# Designing a nanobody against a DUF736 protein

The starting design is a nanobody (VHH) of 115 residues, and its target is a DUF736 domain-containing protein from Sphingomonadaceae, possibly just one domain of it.

Target sequence: MQIGRFREVGSGYAGRLQTLALDVPLRLVPAQPGKEKAPDWRVHLDDNGDGPEIGSGWTHERDGGGSFIALQIDCPTLARPLRANLVPARGEADAHVLLWSRPARSKRGE

Starting design: QVQLVESGGALVQPGGSLRLSCAASGFTSNIIIVRWYRQAPGKEREWVAGMWVKTGIKSYEDSVKGRFTISRDDARNTVYLQMNSLKPEDTAVYYCNVQSSRNYWGQGTQVTVSS

Structure prediction before any mutation:
Amino acid sequence: MQIGRFREVGSGYAGRLQTLALDVPLRLVPAQPGKEKAPDWRVHLDDNGDGPEIGSGWTHERDGGGSFIALQIDCPTLARPLRANLVPARGEADAHVLLWSRPARSKRGE
Amino acid sequence: QVQLVESGGALVQPGGSLRLSCAASGFTSNIIIVRWYRQAPGKEREWVAGMWVKTGIKSYEDSVKGRFTISRDDARNTVYLQMNSLKPEDTAVYYCNVQSSRNYWGQGTQVTVSS
Repeated sequence: MQIGRFREVGSGYAGRLQTLALDVPLRLVPAQPGKEKAPDWRVHLDDNGDGPEIGSGWTHERDGGGSFIALQIDCPTLARPLRANLVPARGEADAHVLLWSRPARSKRGE
Repeated sequence: QVQLVESGGALVQPGGSLRLSCAASGFTSNIIIVRWYRQAPGKEREWVAGMWVKTGIKSYEDSVKGRFTISRDDARNTVYLQMNSLKPEDTAVYYCNVQSSRNYWGQGTQVTVSS
């Protein structure tokens, strides 16, 4: 399920999170490189470049090529953390889409 | 097959310099981040430095800032750690870590700083 659309901006990404209840501008900026498992992206509300940090991201490179960024977004108004993947859009050179799916109860296939 | 081979470890005097190399081969997926770790006898392995391959942004452990420099030669697919002003506390086995579709580790190279 697509819940957002982003474009590359500098060394990061900018776009919008769009659901039935949300329409908010977001920016992803590189975190400083750190040890393994540390986030490599910070997620901000995009308020003219000055919004608060509301999440983190991790780049994953797939076997056989292709990459995506796993995002975790959380704030006091959310009942649970929002987890979604930022992936390149098919057929659009500079576009990325934010994909969400309801977690499987038994972790059986996607 | 992915291989990481560290080299350049040696015995040096305090205040000396070394350049470690990590030759990377066999990758079929993009390299995301390159790192150096070290492990002294009787201690846990600690992160030393890291660099995002795409942006070149670097970060260092506080104890090595200003003395160590991480770099990469894209053409040779080789990661370097330039170590200056070496101290006895820098004595350790140094490990290259490369993250692609998985995290890969080299076998390490010994650095000994002793008067």

All structures and binding outcomes here are computed, and none is measured. Numbering is sequential along each chain rather than by antibody convention.

The nanobody sits across two stretches of the target. Its CDR2, Arg35 and framework residues Tyr37 and Trp47 meet the target's Pro30 to Glu36. Its Ser29, Asn30 and Ile32 in CDR1, with Ser101 and Arg102 in CDR3, meet the target's Thr59 to Asp63.

Each variant is compared with the parent sequence, the best design so far. Mutations are always in the binder.

## 1. Lys54 to Leu

Is Lys54 to Leu predicted to favour binding or disfavour it?

Result: It disfavours it. In CDR2, Lys54 grazes the target's Glu8 and Tyr13, whereas leucine makes no lasting contact. A weak attraction to Glu8 may be lost.

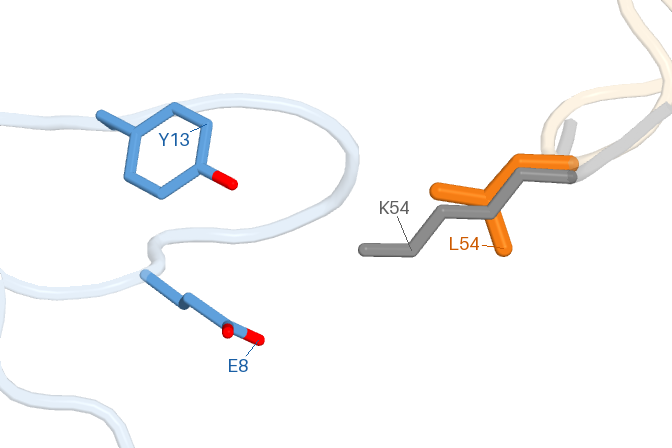
Lys54 to Leu beside target Glu8 and Tyr13, with the old side chain gray, the new one orange and target residues blue. Each close-up shows one of several predicted models, with close polar atoms joined by dashes; the description keeps to bonds found in a majority of the models.

## 2. Trp52 to Asn

Does Trp52 to Asn give the target a stronger predicted partner?

Result: Yes, and this variant becomes the parent sequence. In CDR2, Trp52 hydrogen-bonds to the backbone of target Ala31 and rests against Pro33 and Asp40, while asparagine only brushes Pro33. However, binder Trp47 gains a hydrogen bond to the target's Gly34 backbone, and binder Ile57 reaches target Gln32. Removing the bulky ring may let these neighbours settle closer.

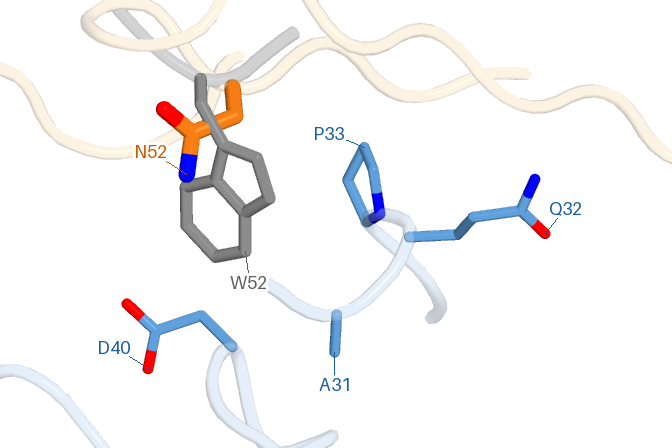
Trp52 to Asn beside target Ala31, Gln32, Pro33 and Asp40.

## 3. Thr55 to Ala and Ile57 to Leu

With Thr55 to Ala and Ile57 to Leu, is modelled binding tighter or looser?

Result: Tighter, so both CDR2 mutations join the parent sequence. Alanine keeps threonine's contact with target Pro30, and leucine moves position 57 from target Gln32 and Pro33 onto that same nonpolar ring. Binder Ser29 gains a hydrogen bond to target Asp63, while binder Ile33 eases off Pro33. Neither mutation can be credited alone.

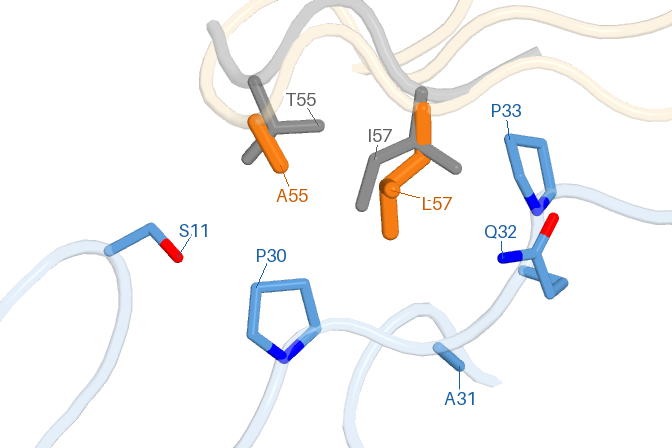
Thr55 to Ala and Ile57 to Leu beside target Pro30, Gln32 and Pro33.

## 4. Arg35 to His and Ser59 to Tyr

What do Arg35 to His and Ser59 to Tyr do to predicted binding?

Result: They impair it greatly. In the parent sequence, Arg35 (CDR1) and Ser59 (CDR2) hydrogen-bond to the backbone of target Gly34 and Pro33, respectively. The variant has no reliable pose. Histidine may fall short, or tyrosine may crowd the loop.

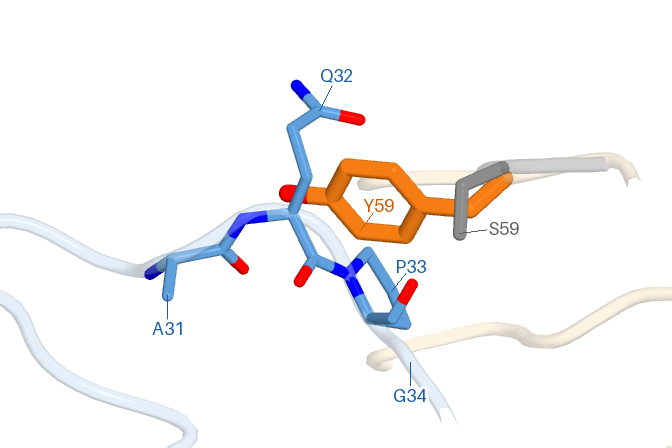
Ser59 to Tyr, laid onto the parent's pose, beside target Gln32, Pro33 and Gly34.

## 5. Ser29 to Asp and Leu57 to Val

Do Ser29 to Asp and Leu57 to Val favour binding in the prediction?

Result: They strongly disfavour it. Ser29 normally hydrogen-bonds to target Asp63 and the Arg62 backbone, and Leu57 covers target Pro30. No dependable pose emerges. Aspartate could repel Asp63, and valine has less reach than leucine.

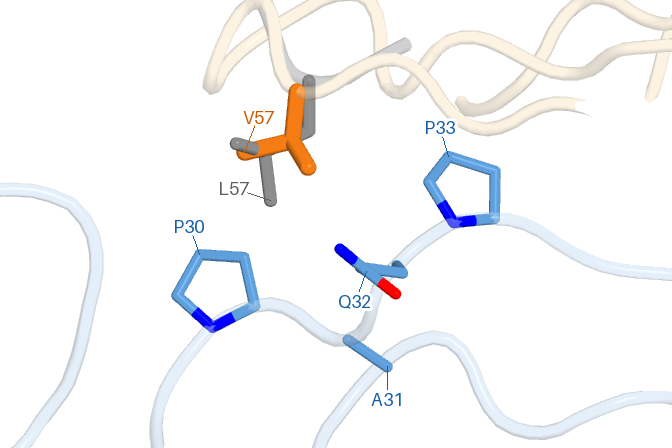
Leu57 to Val beside target Pro30, Ala31, Gln32 and Pro33.

## 6. Ser29 to Tyr and Ser101 to Arg

Do Ser29 to Tyr and Ser101 to Arg make a stronger predicted partner?

Result: No, a weaker one. Tyr29 leans on target Glu61 and gives up both of serine's hydrogen bonds. In CDR3, Arg101 replaces a hydrogen bond to target Asp63 with a salt bridge, which perhaps cannot offset that loss.

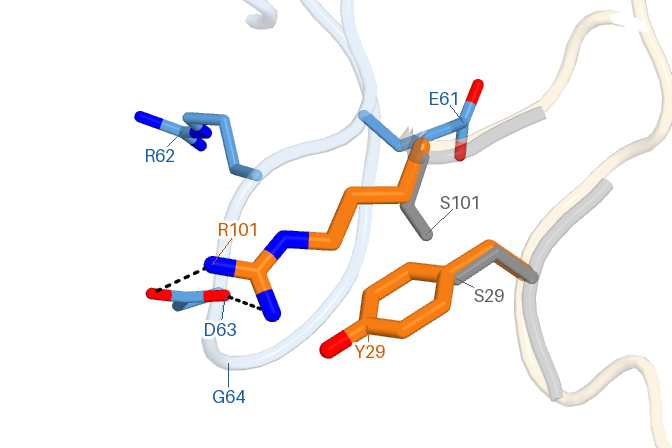
Ser29 to Tyr and Ser101 to Arg beside target Glu61, Arg62 and Asp63.

## 7. Gly50 to Asp and Ser101 to Ala

Is the variant with Gly50 to Asp and Ser101 to Ala expected to bind more tightly or more loosely?

Result: Much more loosely. Gly50 in CDR2 just skims target Pro33, so aspartate may force bulk and charge into a close fit. Alanine lacks the hydroxyl that bonds Ser101 to target Asp63. With the pose unresolved, either could be responsible.

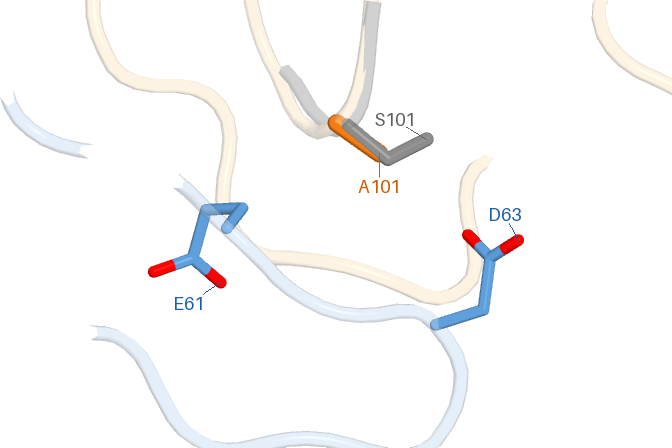
Ser101 to Ala, laid onto the parent's pose, beside target Glu61 and Asp63.

## 8. Ser100 to His

How does Ser100 to His affect predicted binding?

Result: It impairs it severely. This CDR3 position goes from brushing target Glu61 to pressing against it. Despite gains elsewhere, binder Asn30 loses a hydrogen bond to Glu61, and binder Ser29 loses both of its own. The larger ring appears to displace CDR1.

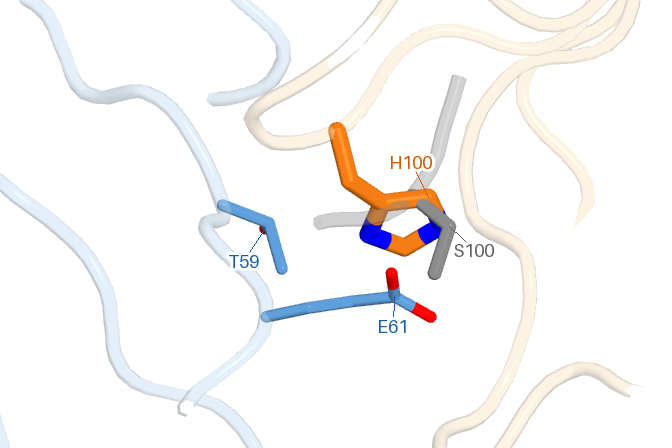
Ser100 to His, with the parent laid onto the new pose, beside target Thr59 and Glu61.

## 9. Arg35 to Glu

Does Arg35 to Glu favour or disfavour modelled binding?

Result: It heavily disfavours it. Arginine bonds to the target's Gly34 backbone and lies against its Lys35, while the variant finds no convincing pose. Glutamate cannot donate that hydrogen bond and may be repelled by target Glu36.

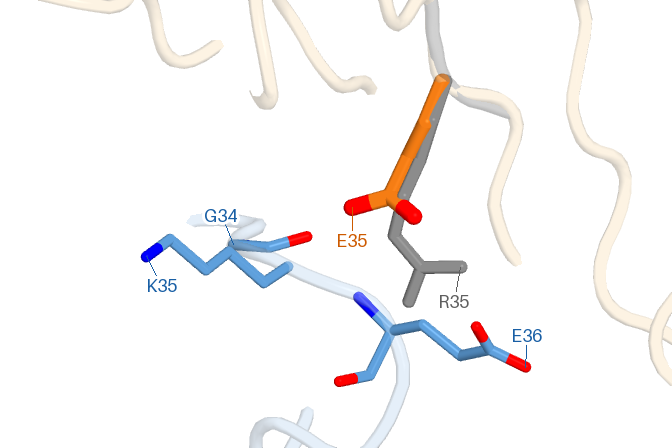
Arg35 to Glu, laid onto the parent's pose, beside target Gly34, Lys35 and Glu36.

## 10. Ile33 to Lys

Is Ile33 to Lys predicted to make a stronger partner?

Result: No, a far weaker one. In CDR1, Ile33 only skims target Pro33 and Asp40. Lysine forms a salt bridge with Asp40 and bonds to the target's Pro39 backbone. However, binder Ser29 loses its bond to target Asp63, and binder Ser59 and Asn103 stop packing against target Pro33 and Glu36. The new pairing seems to disturb the wider fit.

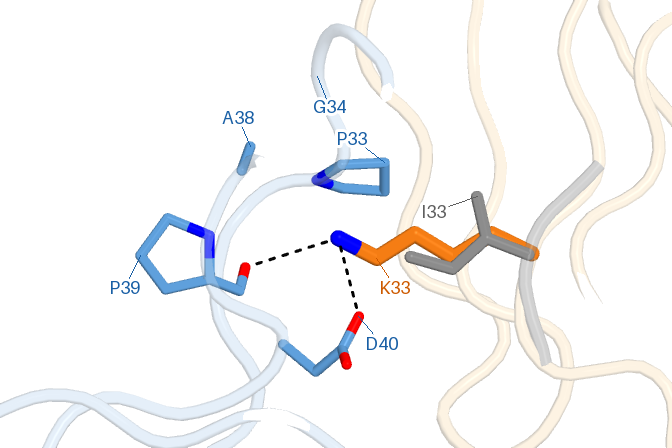
Ile33 to Lys beside target Pro33, Pro39 and Asp40.

## 11. Ser59 to Arg

Does Ser59 to Arg tighten or loosen computed binding?

Result: It loosens it greatly. Arginine keeps serine's packing and backbone hydrogen bond at target Pro33, so the local contacts do not explain this. Farther off, binder Ser29 loses both hydrogen bonds, suggesting that the extra bulk shifts the binder.

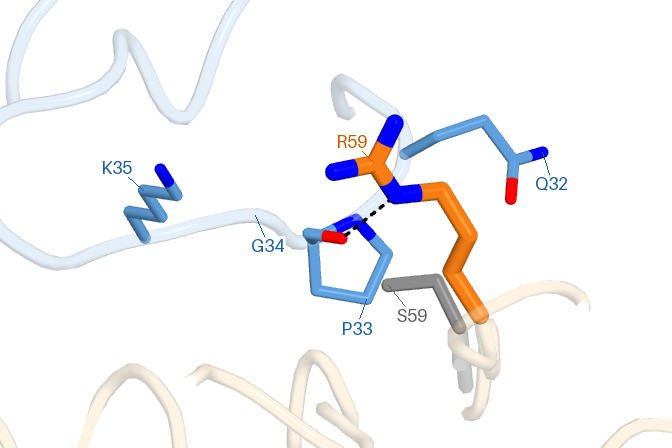
Ser59 to Arg beside target Gln32, Pro33, Gly34 and Lys35.

## 12. Ser101 to Arg and Asn103 to Asp

What is the predicted effect of Ser101 to Arg with Asn103 to Asp?

Result: Binding is impaired. Arg101 again forms a salt bridge with target Asp63, while binder Ser29 loses its bond there. Asn103 in CDR3 rests against target Glu36, but aspartate hardly reaches it, possibly because like charges repel.

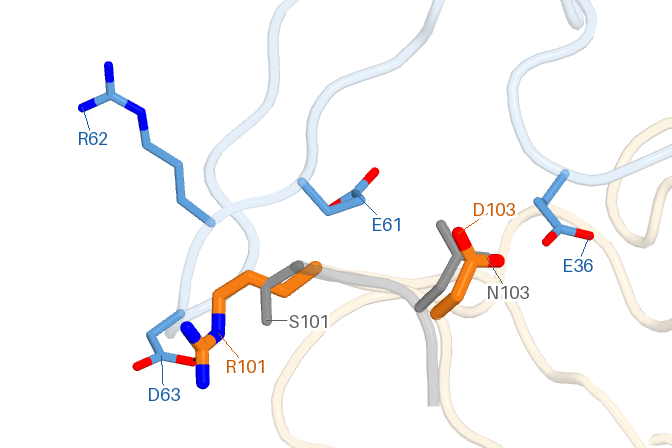
Ser101 to Arg and Asn103 to Asp beside target Glu36 and Asp63.

## 13. Met51 to Val

Is Met51 to Val expected to favour binding?

Result: No, it disfavours it. Both residues at this CDR2 position merely graze target Pro33. Binder Ile33 gains packing on that proline, but binder Asn30 loses a hydrogen bond to target Glu61, so the effect is probably indirect.

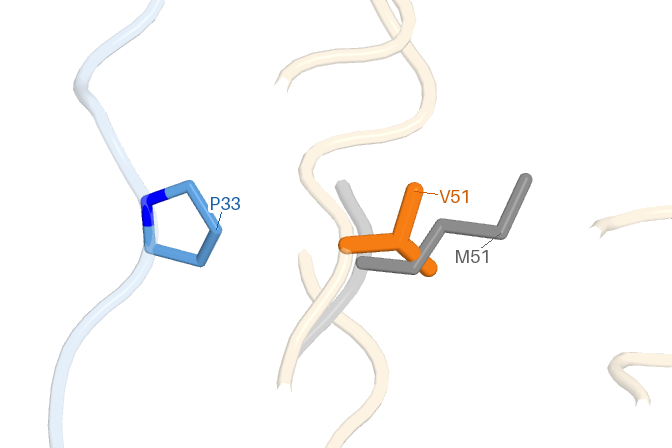
Met51 to Val beside target Pro33.

## 14. Asn30 to Arg and Leu57 to Tyr

Do Asn30 to Arg and Leu57 to Tyr give a stronger partner in the model?

Result: No, a much weaker one. Asn30 hydrogen-bonds to target Glu61 through both backbone and side chain, and arginine trades these bonds for a salt bridge. Tyr57 stays on target Pro30, as leucine does. The lost bonds are a plausible cause, though tyrosine's bulk may contribute.

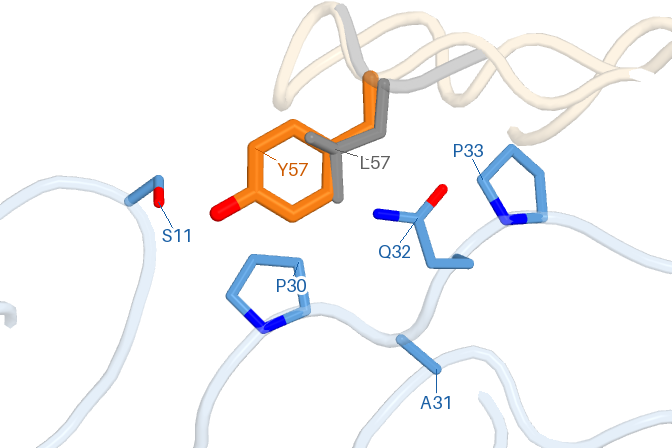
Leu57 to Tyr beside target Ser11, Pro30, Gln32 and Pro33.

## 15. Ser29 to Arg and Gln99 to Asn

With Ser29 to Arg and Gln99 to Asn, is predicted binding tighter or looser?

Result: Far looser. Arg29 keeps no stable hold where serine bonds to target Arg62 and Asp63. In CDR3, Gln99 just brushes target Thr59, whereas asparagine packs there and hydrogen-bonds to target Glu61. The binder shifts, its Asn30 and Ile32 leave Glu61, and the new contacts apparently fail to compensate.

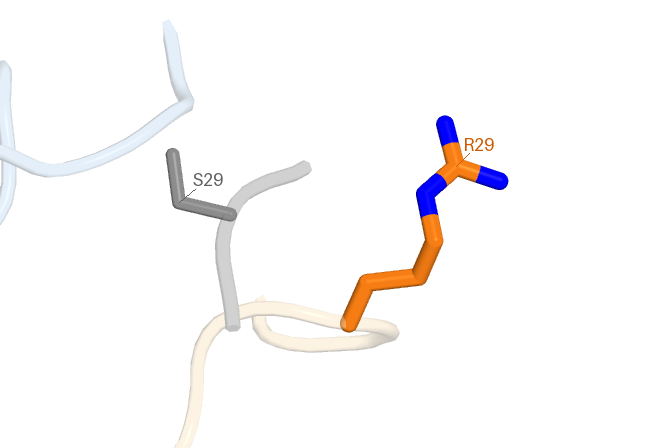
Ser29 to Arg, with the parent laid onto the new pose and no target residue close enough to draw.

## 16. Leu57 to Pro and Ser100 to Phe

How do Leu57 to Pro and Ser100 to Phe change expected binding?

Result: They impair it sharply, leaving no trustworthy pose. Proline may distort CDR2 where leucine covers target Pro30. Phenylalanine, like histidine before it, may be too large for the spot where serine brushes target Glu61.

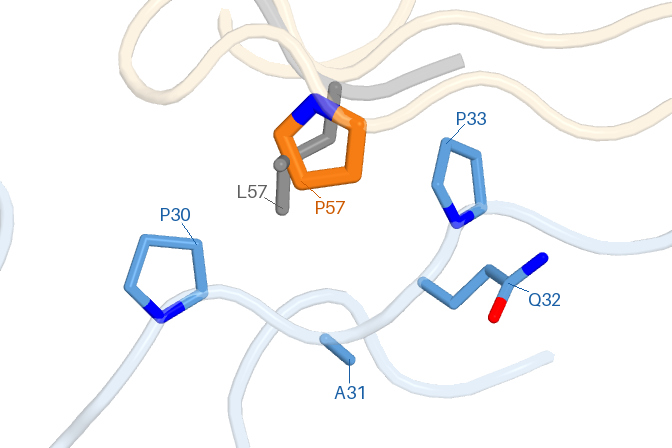
Leu57 to Pro beside target Pro30, Ala31, Gln32 and Pro33.

## What this target wants from a binder

The best design carries Trp52 to Asn, Thr55 to Ala and Ile57 to Leu. It is predicted to bind far better than the starting design, with moderate confidence in its interface.

Final design: QVQLVESGGALVQPGGSLRLSCAASGFTSNIIIVRWYRQAPGKEREWVAGMNVKAGLKSYEDSVKGRFTISRDDARNTVYLQMNSLKPEDTAVYYCNVQSSRNYWGQGTQVTVSS

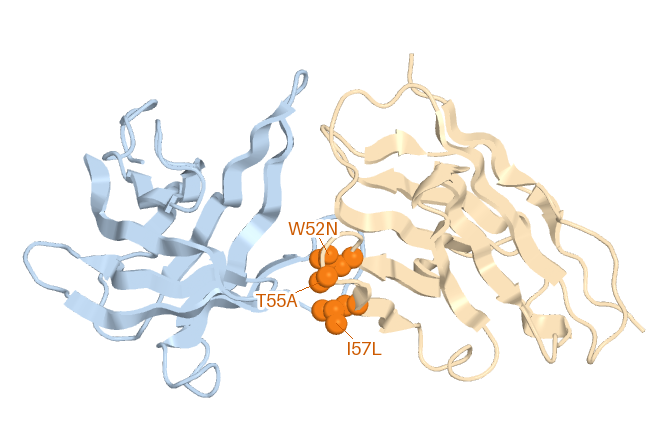
The final complex, with the target pale blue, the binder pale orange and the side chains that differ from the start as orange spheres.

At the target's Thr59 to Asp63, the predictions favour compact hydrogen-bonding partners: binder Ser29 for Arg62 and Asp63, Asn30 for Glu61, and Ser101 for Asp63. Binder Ile32 adds packing against target Thr59 and Glu61, and position 100 fares best with its small serine.

At the target's Pro30 to Glu36, they favour binder Ala55 and Leu57 together on Pro30, and asparagine over tryptophan at position 52. Binder Ser59, Arg35 and Tyr37 hydrogen-bond to the target's backbone, while Trp47 and Asn103 pack alongside.

The predictions argue against bulk at binder positions 59 and 100, glutamate at 35 and lysine at 33. They also caution against chasing the target's acidic residues, since every variant that adds a salt bridge loses existing hydrogen bonds and fares worse. Positions 29, 30, 57 and 101 change only in paired mutations, so their individual preferences remain less certain.